The target is translation initiation factor IF-1 from an Acidobacteriota bacterium: MTAGRGATGKLVEAVVEEELPNALFRLTLADRTQVLAHVGDKRANDFLRLLPGDRVEVRLSPYDDRRGRILRRVRQ

The starting binder is an antibody Fv: VH: QVQLLQSGAELVRPGASVTLSCKASGYTFTSSFIHWVKQTPVRGLDWIGAFHPRTDIFASNQKVKGRAILTADKSSSTAYMELRSLTSEDSAVYYCTRLYSEDRGSVWGTGTTVTVSS VL: DVLMTQTPLSLPVSLGGQASISCRSSQSLLDPFGDQRLEWYLQKPGQSPKLLIYKASNRYSGVPDRFSGSGSGTDFTLKISRVETEDLGVYYCFQAVQAPLTFGGGTKLEIK

A model of the two together, with the target as the first chain:
């Protein structure tokens, strides 16, 4: 992966803080930063029932550190 | 007061490299992306890329073809852009900036003029 | 890449008059969060760019209410009422919906 190729996102774990209107979620990262996220790829598994406290894997924006895309629910 | 203070003007030869600096003060340097923007009279403003000092996340414009290397030194709160293999088309004013976000205001650096002459 | 097309390139106006600047994008600037990721900047002569409008229509702190932004999707407008001499400079639209982030070509505001 080269620096000259446009956007490179980072995968991080976050905790769902609350569900917001329009299928958005407020998440809290390990450093306590809050991120607004939408569900990225639709999967048959966990997205319909994300609840406060759930752990998720998030792809952060490569240019806006307050935005992300939820990729999946993380199991305990 | 929030500031981004950029290094002084650079006169360089074609084929060389230059490193521009952008020192942040008045806010937590590691809390935001630093973006770099090129300005010429003909093309106006062109986004070069962004780098996040805490996470090392980055993005860059493919038009610079990997010649722009973005880094930061957290201990000095300074962002850097190294631009390699310079040509006369790289002559421009270069800005660093922290873009607007819900919890952080817009801040632009003072700009650094780079002149590439043979 | 998202192409940003501004018109006009040069805009002469009388003091106290009105100015209108158009920005058209090659694709929608609506992001997954419901925001129109369009910003307007002013660069006065000899200065760095300064943010005027974010998310298409919100005035940035300290920006007079004679500046207003509107539009959605691919068509956006900046309007300036009661133009003053401190409004001289080059106006740029800017999109932050996807990388590479891109600016319009600029509109130079001139007082007659």

The site centers on the target's loop from P62 to R66 and the neighboring strands. VH F33 lies along that loop, while VH H35 and VL V97, A99 and L101 gather around the target's Y63. VL F33 covers a patch formed by the target's L24, L36, A37, H38 and R67, and salt bridges reach the charged run from D64 to R67.

Numbering is sequential along each chain; binder residues are marked VH or VL, and the rest are the target's. Nothing here has been measured: all structures and binding effects come from a structure prediction model. Each mutant is built on the best design so far, called the working design.

VL A99S yields a binder predicted to grip the target less firmly than the starting design. The alanine in CDR-L3 rests against Y63, whereas serine only grazes it. The pose shifts, and VH A59 loses its contact with P62. A polar hydroxyl seems a poorer neighbor for this aromatic ring than a plain methyl group.

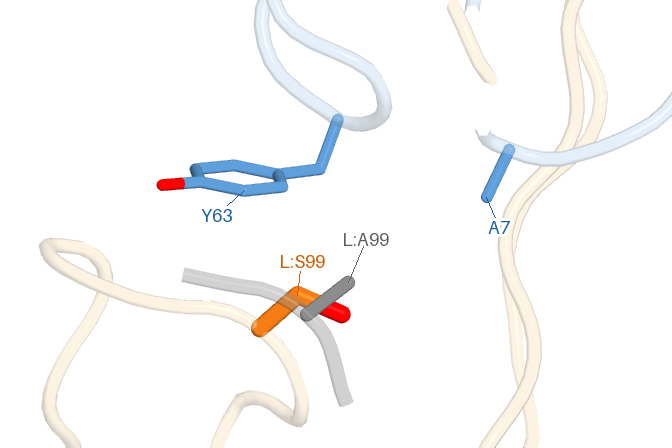
VL A99S beside target A7 and Y63, with the old side chain in gray, the new one in orange and target residues in blue. These views use one predicted model apiece and draw its polar contacts as dashes; some don't hold up in repeat predictions, and the text doesn't count them.

The predicted effect of VH R54S, VH F58K and VL A99P together is favorable, and this mutant becomes the working design. In CDR-H2, serine gives up the arginine's salt bridge to target D31, and lysine trades the phenylalanine's contact with A3 for a light touch on P62. Proline keeps the contact with Y63 and may stiffen CDR-L3. Meanwhile, D65 loses a hydrogen bond to VH H52 and gains one to the backbone of VH F33. This mutant alone cannot apportion the credit.

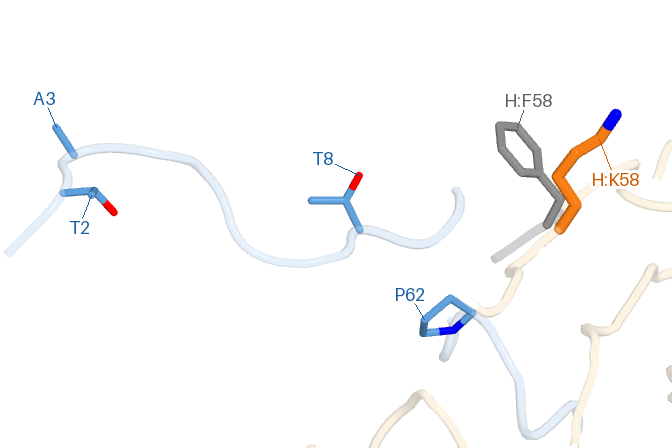
VH F58K with target T2, A3, T8 and P62.

Next comes the mutant with VH S32H, VL K55Q and VL A96W, whose modelled binding is far weaker than the working design's. Beforehand, the serine and alanine only brush the target loop, and the lysine sits near the like-charged R67. The mutant cannot be placed reliably, so its contacts are unknown. Larger rings at the small positions may crowd the interface, outweighing any relief from charge repulsion.

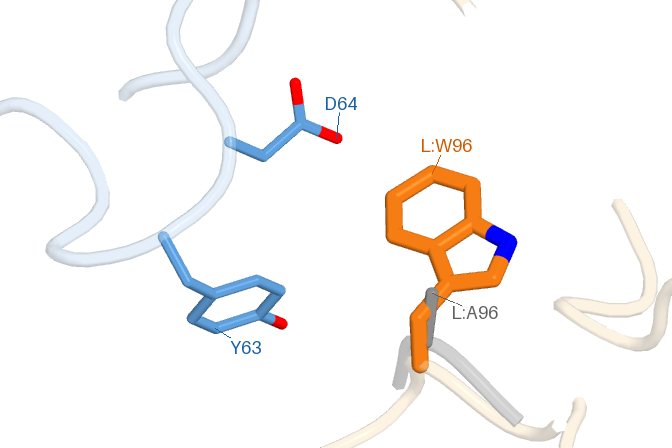
VL A96W laid onto the earlier design's pose, with target Y63 and D64.

Set against the working design, the mutant with VH S32Y and VL F33N is a far weaker binder in the prediction. No dependable complex emerges. Asparagine would be a poor substitute for the phenylalanine covering the greasy L24 and L36, although the tyrosine introduced near D65 and R66 could also be responsible.

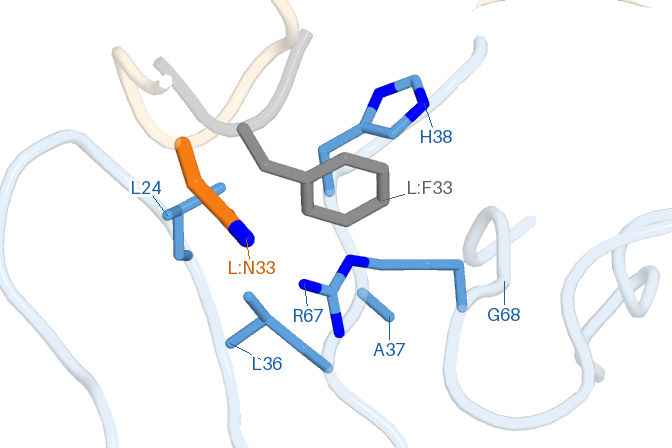
VL F33N overlaid on the earlier design's pose, with target L24, L36, A37, H38 and R67.

VL A96L yields a binder expected to hold the target more firmly, and the edit joins the working design. Where alanine only skims Y63, the leucine residue hydrogen-bonds to it through its backbone. Since the side chain cannot make that bond, its role is probably indirect, perhaps settling CDR-L3 into a suitable shape.

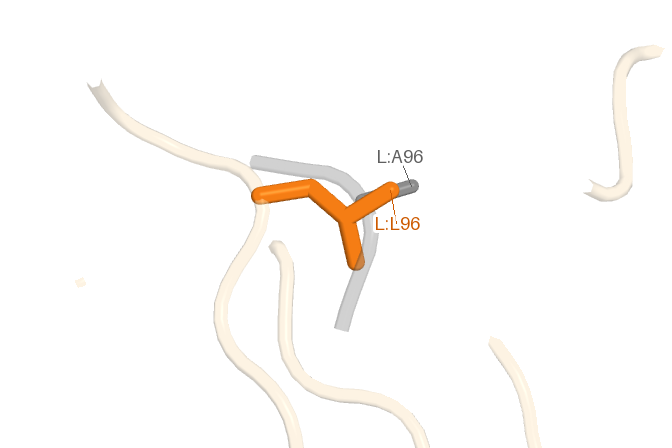
VL A96L, with no target residue close enough to be drawn.

The computed effect of VH F33L, VL P32S and VL R37Y is strongly detrimental. Leucine follows much of the target loop but misses P62, and serine retains little of the proline's contact with H38. Tyrosine hydrogen-bonds to R67 but sacrifices the arginine's salt bridge to D64. The hydrogen bonds from VH H35 and VL L96 to Y63 disappear too, as does the salt bridge from VH E102 to R67, so the damage appears widely spread.

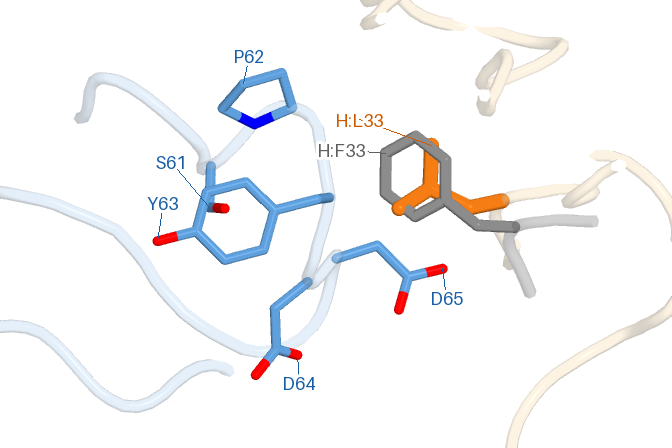
VH F33L with target S61 through D65.

For VH S32L with VL P99A, predicted binding is far weaker than that of the working design. The original serine lies at the edge of D65 and the proline against Y63, but the mutant has no trustworthy pose to compare. Alanine at VL 99 supported a complex in the starting design, which casts suspicion on the leucine without isolating it.

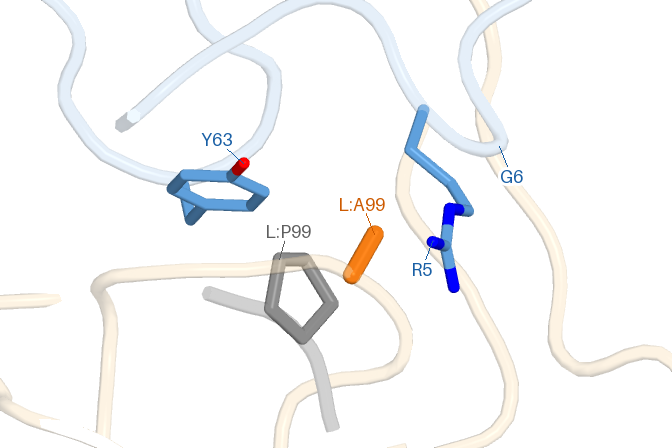
VL P99A with target R5, G6 and Y63.

The mutant carrying VH S32G and VH H35Y is modelled as a much weaker binder than the working design. Locally, little changes: glycine still grazes D65, and tyrosine, like histidine, lies against Y63 and bonds to its backbone. However, VH F33 loses contact with Y63 and D64, and VL L96 loses its hydrogen bond. The larger ring may keep its own contacts at its neighbors' expense, or glycine may loosen CDR-H1.

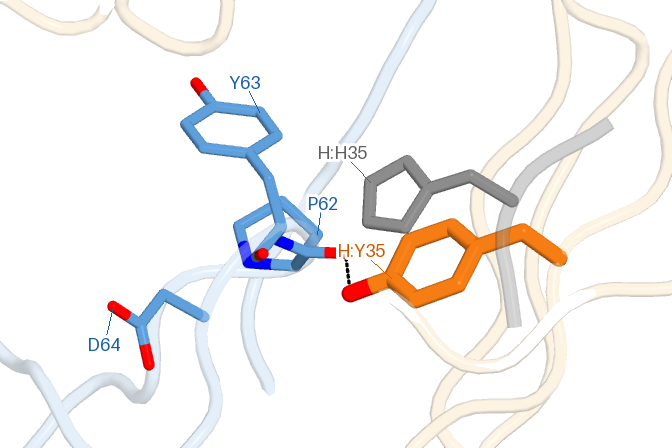
VH H35Y with target P62, Y63 and D64.

VH F33M, VL R37Y and VL V97F yield a binder predicted to grip far less firmly. These edits remove the ring lying along the target loop, take away the positive partner of D64 and enlarge a residue whose backbone bonds to Y63. Any of them could matter, and the modelled complex is too uncertain to tell which.

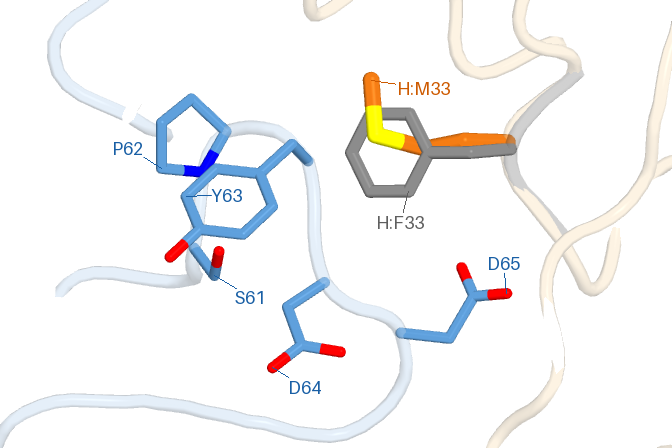
VH F33M laid onto the earlier design's pose, with target S61 through D65.

The effect of VH K58F alone is predicted to be detrimental. Lysine makes only glancing contact with G6, A7 and P62, while the restored phenylalanine leans on M1 and forms a backbone-to-backbone hydrogen bond with A7. Those apparent gains do not explain the result, but the reversal does support keeping lysine here.

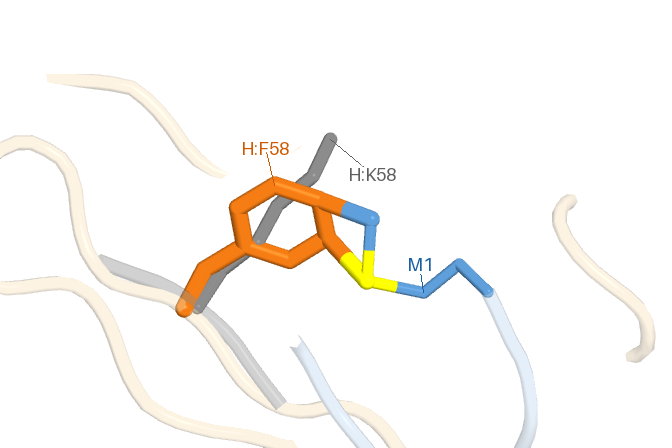
VH K58F with target M1.

With VH S32N, VH F33M and VL P32D, computed binding falls far below that of the working design. Asparagine adds hydrogen bonds to D65 and R66, and aspartate still meets H38. Methionine, though, lacks the phenylalanine's contact with D64, and VL L96 no longer bonds to Y63. New polar contacts must repay the cost of shedding water, and these may offer too little to offset the losses.

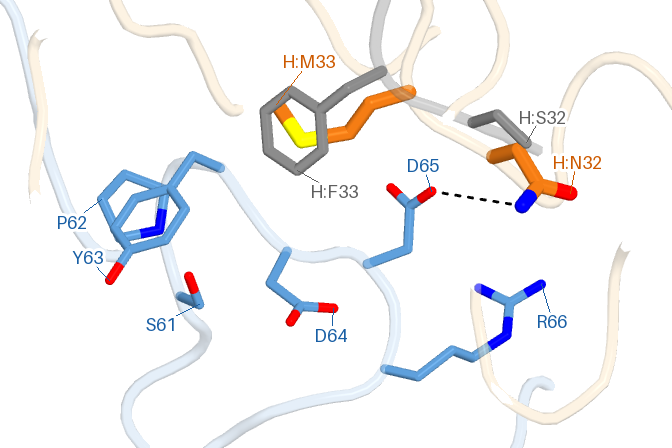
VH F33M and VH S32N with target S61 through R66.

Against the working design, the mutant with VH K58S and VL P32G is expected to be a weaker binder. Serine makes no lasting contact where lysine brushed the target, and glycine only skims L24 and H38 where proline sat against H38. Losing the proline ring plausibly costs CDR-L1 both contact surface and rigidity, though the serine may contribute.

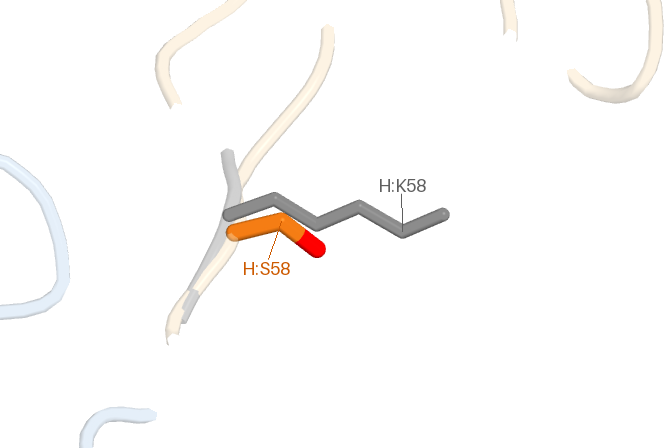
VH K58S, with no target residue near enough to be shown.

VH H35R, VL R37M and VL L101N yield a binder with a far looser predicted grip. The histidine and leucine being replaced both flank Y63, and the original VL arginine pairs with D64. No reliable pose shows the new contacts, but surrounding an aromatic ring with charged and polar groups while removing a salt bridge is a likely source of trouble.

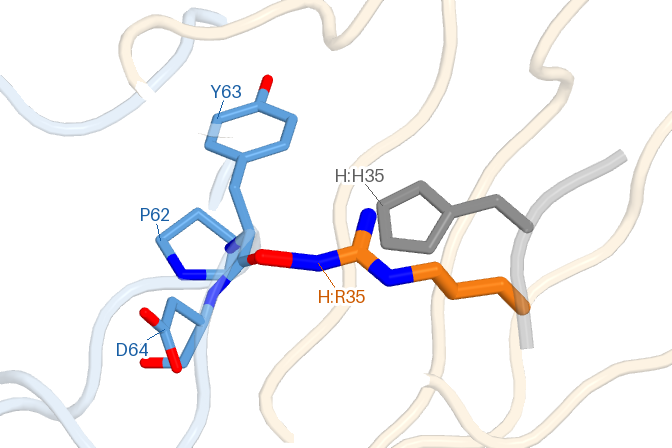
VH H35R with target P62, Y63 and D64.

The modelled effect of VH E102D with VH R104F is favorable, and both CDR-H3 edits enter the working design. The shorter aspartate keeps the salt bridge to R67, although it no longer lies along that residue. The arginine at VH 104 has no stable target contact by this stage, whereas phenylalanine settles against D65 and R66. Even charged residues offer carbon surface to a ring, which may explain the gain, but neither edit is tested alone.

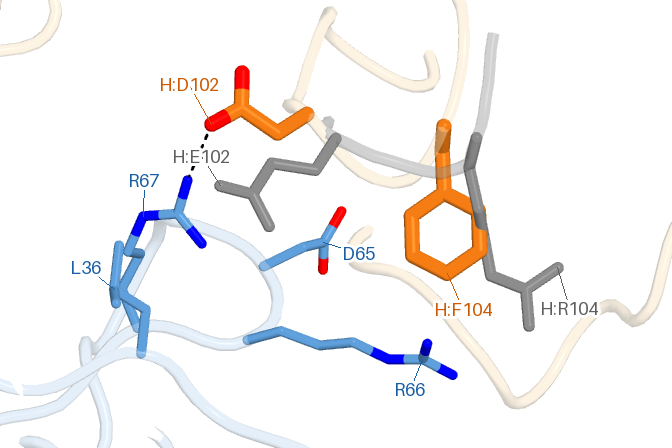
VH R104F and VH E102D with target L36, D65, R66 and R67.

For VH K58S with VH S101R, predicted binding is far weaker than that of the updated working design. Both original residues touch the target only lightly, VH S101 at D65, and the mutant cannot be positioned with confidence. Arginine might look like a partner for D65, but its bulk and its charge could be unwelcome so near R66 and R67.

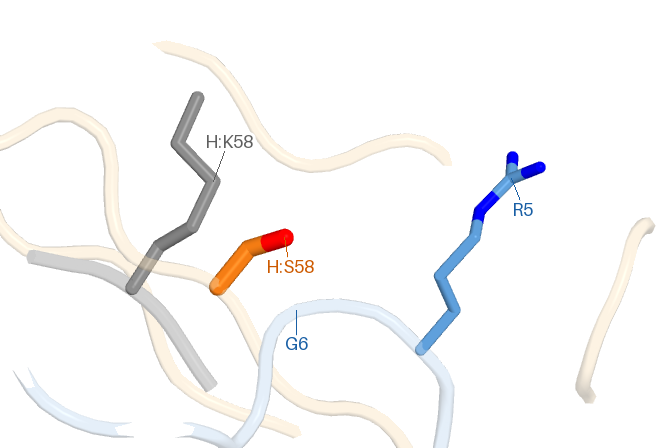
VH K58S with target R5 and G6.

The VL L96F mutant, set against the working design, is a far weaker binder by prediction. Leucine's backbone bonds to Y63, while phenylalanine leaves no credible pose. This edit stands alone, and it agrees with the earlier mutant containing tryptophan here: the position seems to have room for a branched aliphatic side chain but not a broad, rigid ring.

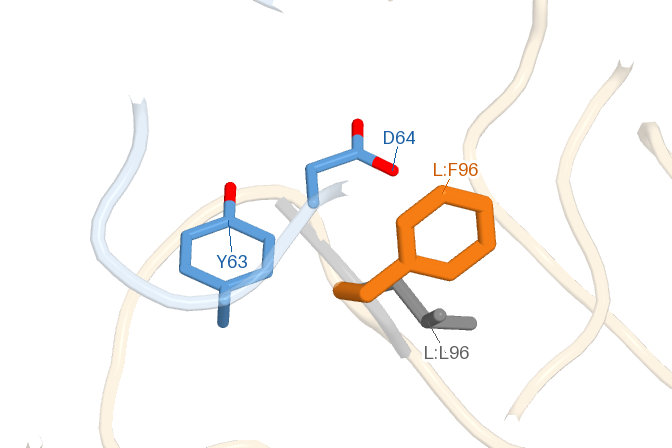
VL L96F overlaid on the earlier design's pose, with target Y63 and D64.

VH F33L with VH F104A yields a binder computed to grip less firmly than the working design. Leucine keeps the contacts from P62 to D65, but alanine only grazes R66 where the ring covered D65 and R66. The pose shifts, bringing new backbone hydrogen bonds from VH S31 to R66 and from VH T55 to K10. These apparently fail to make up for losses that include the VH H35 bond to Y63 and the VH D102 salt bridge to R67.

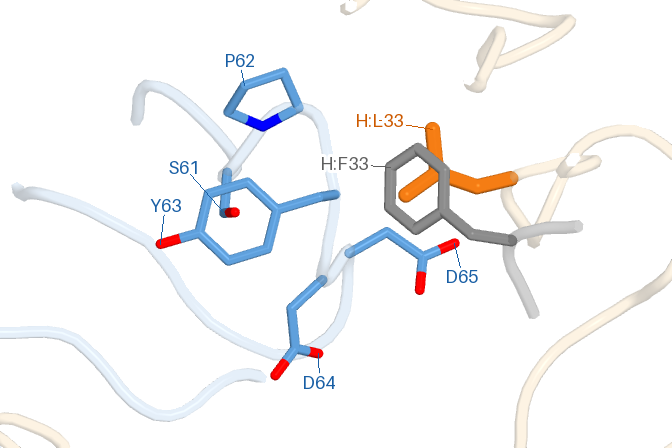
VH F33L with target S61, P62, Y63, D64 and D65.

The best design overall carries VH R54S, F58K, E102D and R104F, together with VL A96L and A99P. Its interface is modelled with confidence, and it is predicted to bind far better than the start.

Its sequence is: VH: QVQLLQSGAELVRPGASVTLSCKASGYTFTSSFIHWVKQTPVRGLDWIGAFHPSTDIKASNQKVKGRAILTADKSSSTAYMELRSLTSEDSAVYYCTRLYSDDFGSVWGTGTTVTVSS VL: DVLMTQTPLSLPVSLGGQASISCRSSQSLLDPFGDQRLEWYLQKPGQSPKLLIYKASNRYSGVPDRFSGSGSGTDFTLKISRVETEDLGVYYCFQLVQPPLTFGGGTKLEIK

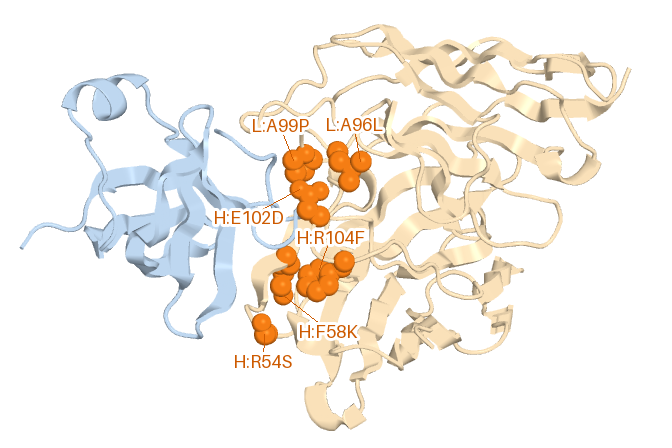
The final complex, with the target in pale blue, the binder in pale orange and side chains that differ from the start as orange spheres.

Against this target, the predictions favor a snug, largely nonpolar enclosure for Y63. VH F33, VL P99 and VL L101 supply the surface, while VH H35 and the backbones of VL L96 and VL V97 supply hydrogen bonds. Beside it, they favor an aromatic ring at VL 33 over L24 and L36, and proline at VL 32 against H38. VH I57 and VH A59 add aliphatic contact at P62. The charged run appears best served by arginine at VL 37 for D64, an acid at VH 102 for R67, and phenylalanine at VH 104 across D65 and R66. Many of these preferences rest on combined edits or on contacts alone.

The clearest choices to avoid, each predicted from a single edit, are phenylalanine for leucine at VL 96, serine at VL 99 and phenylalanine for lysine at VH 58. VH S32 also looks best left alone, since every mutant that changes it fares far worse, though always alongside other edits. Overall, the predictions favor preserving the arrangement around Y63 over gaining hydrogen bonds elsewhere at its expense.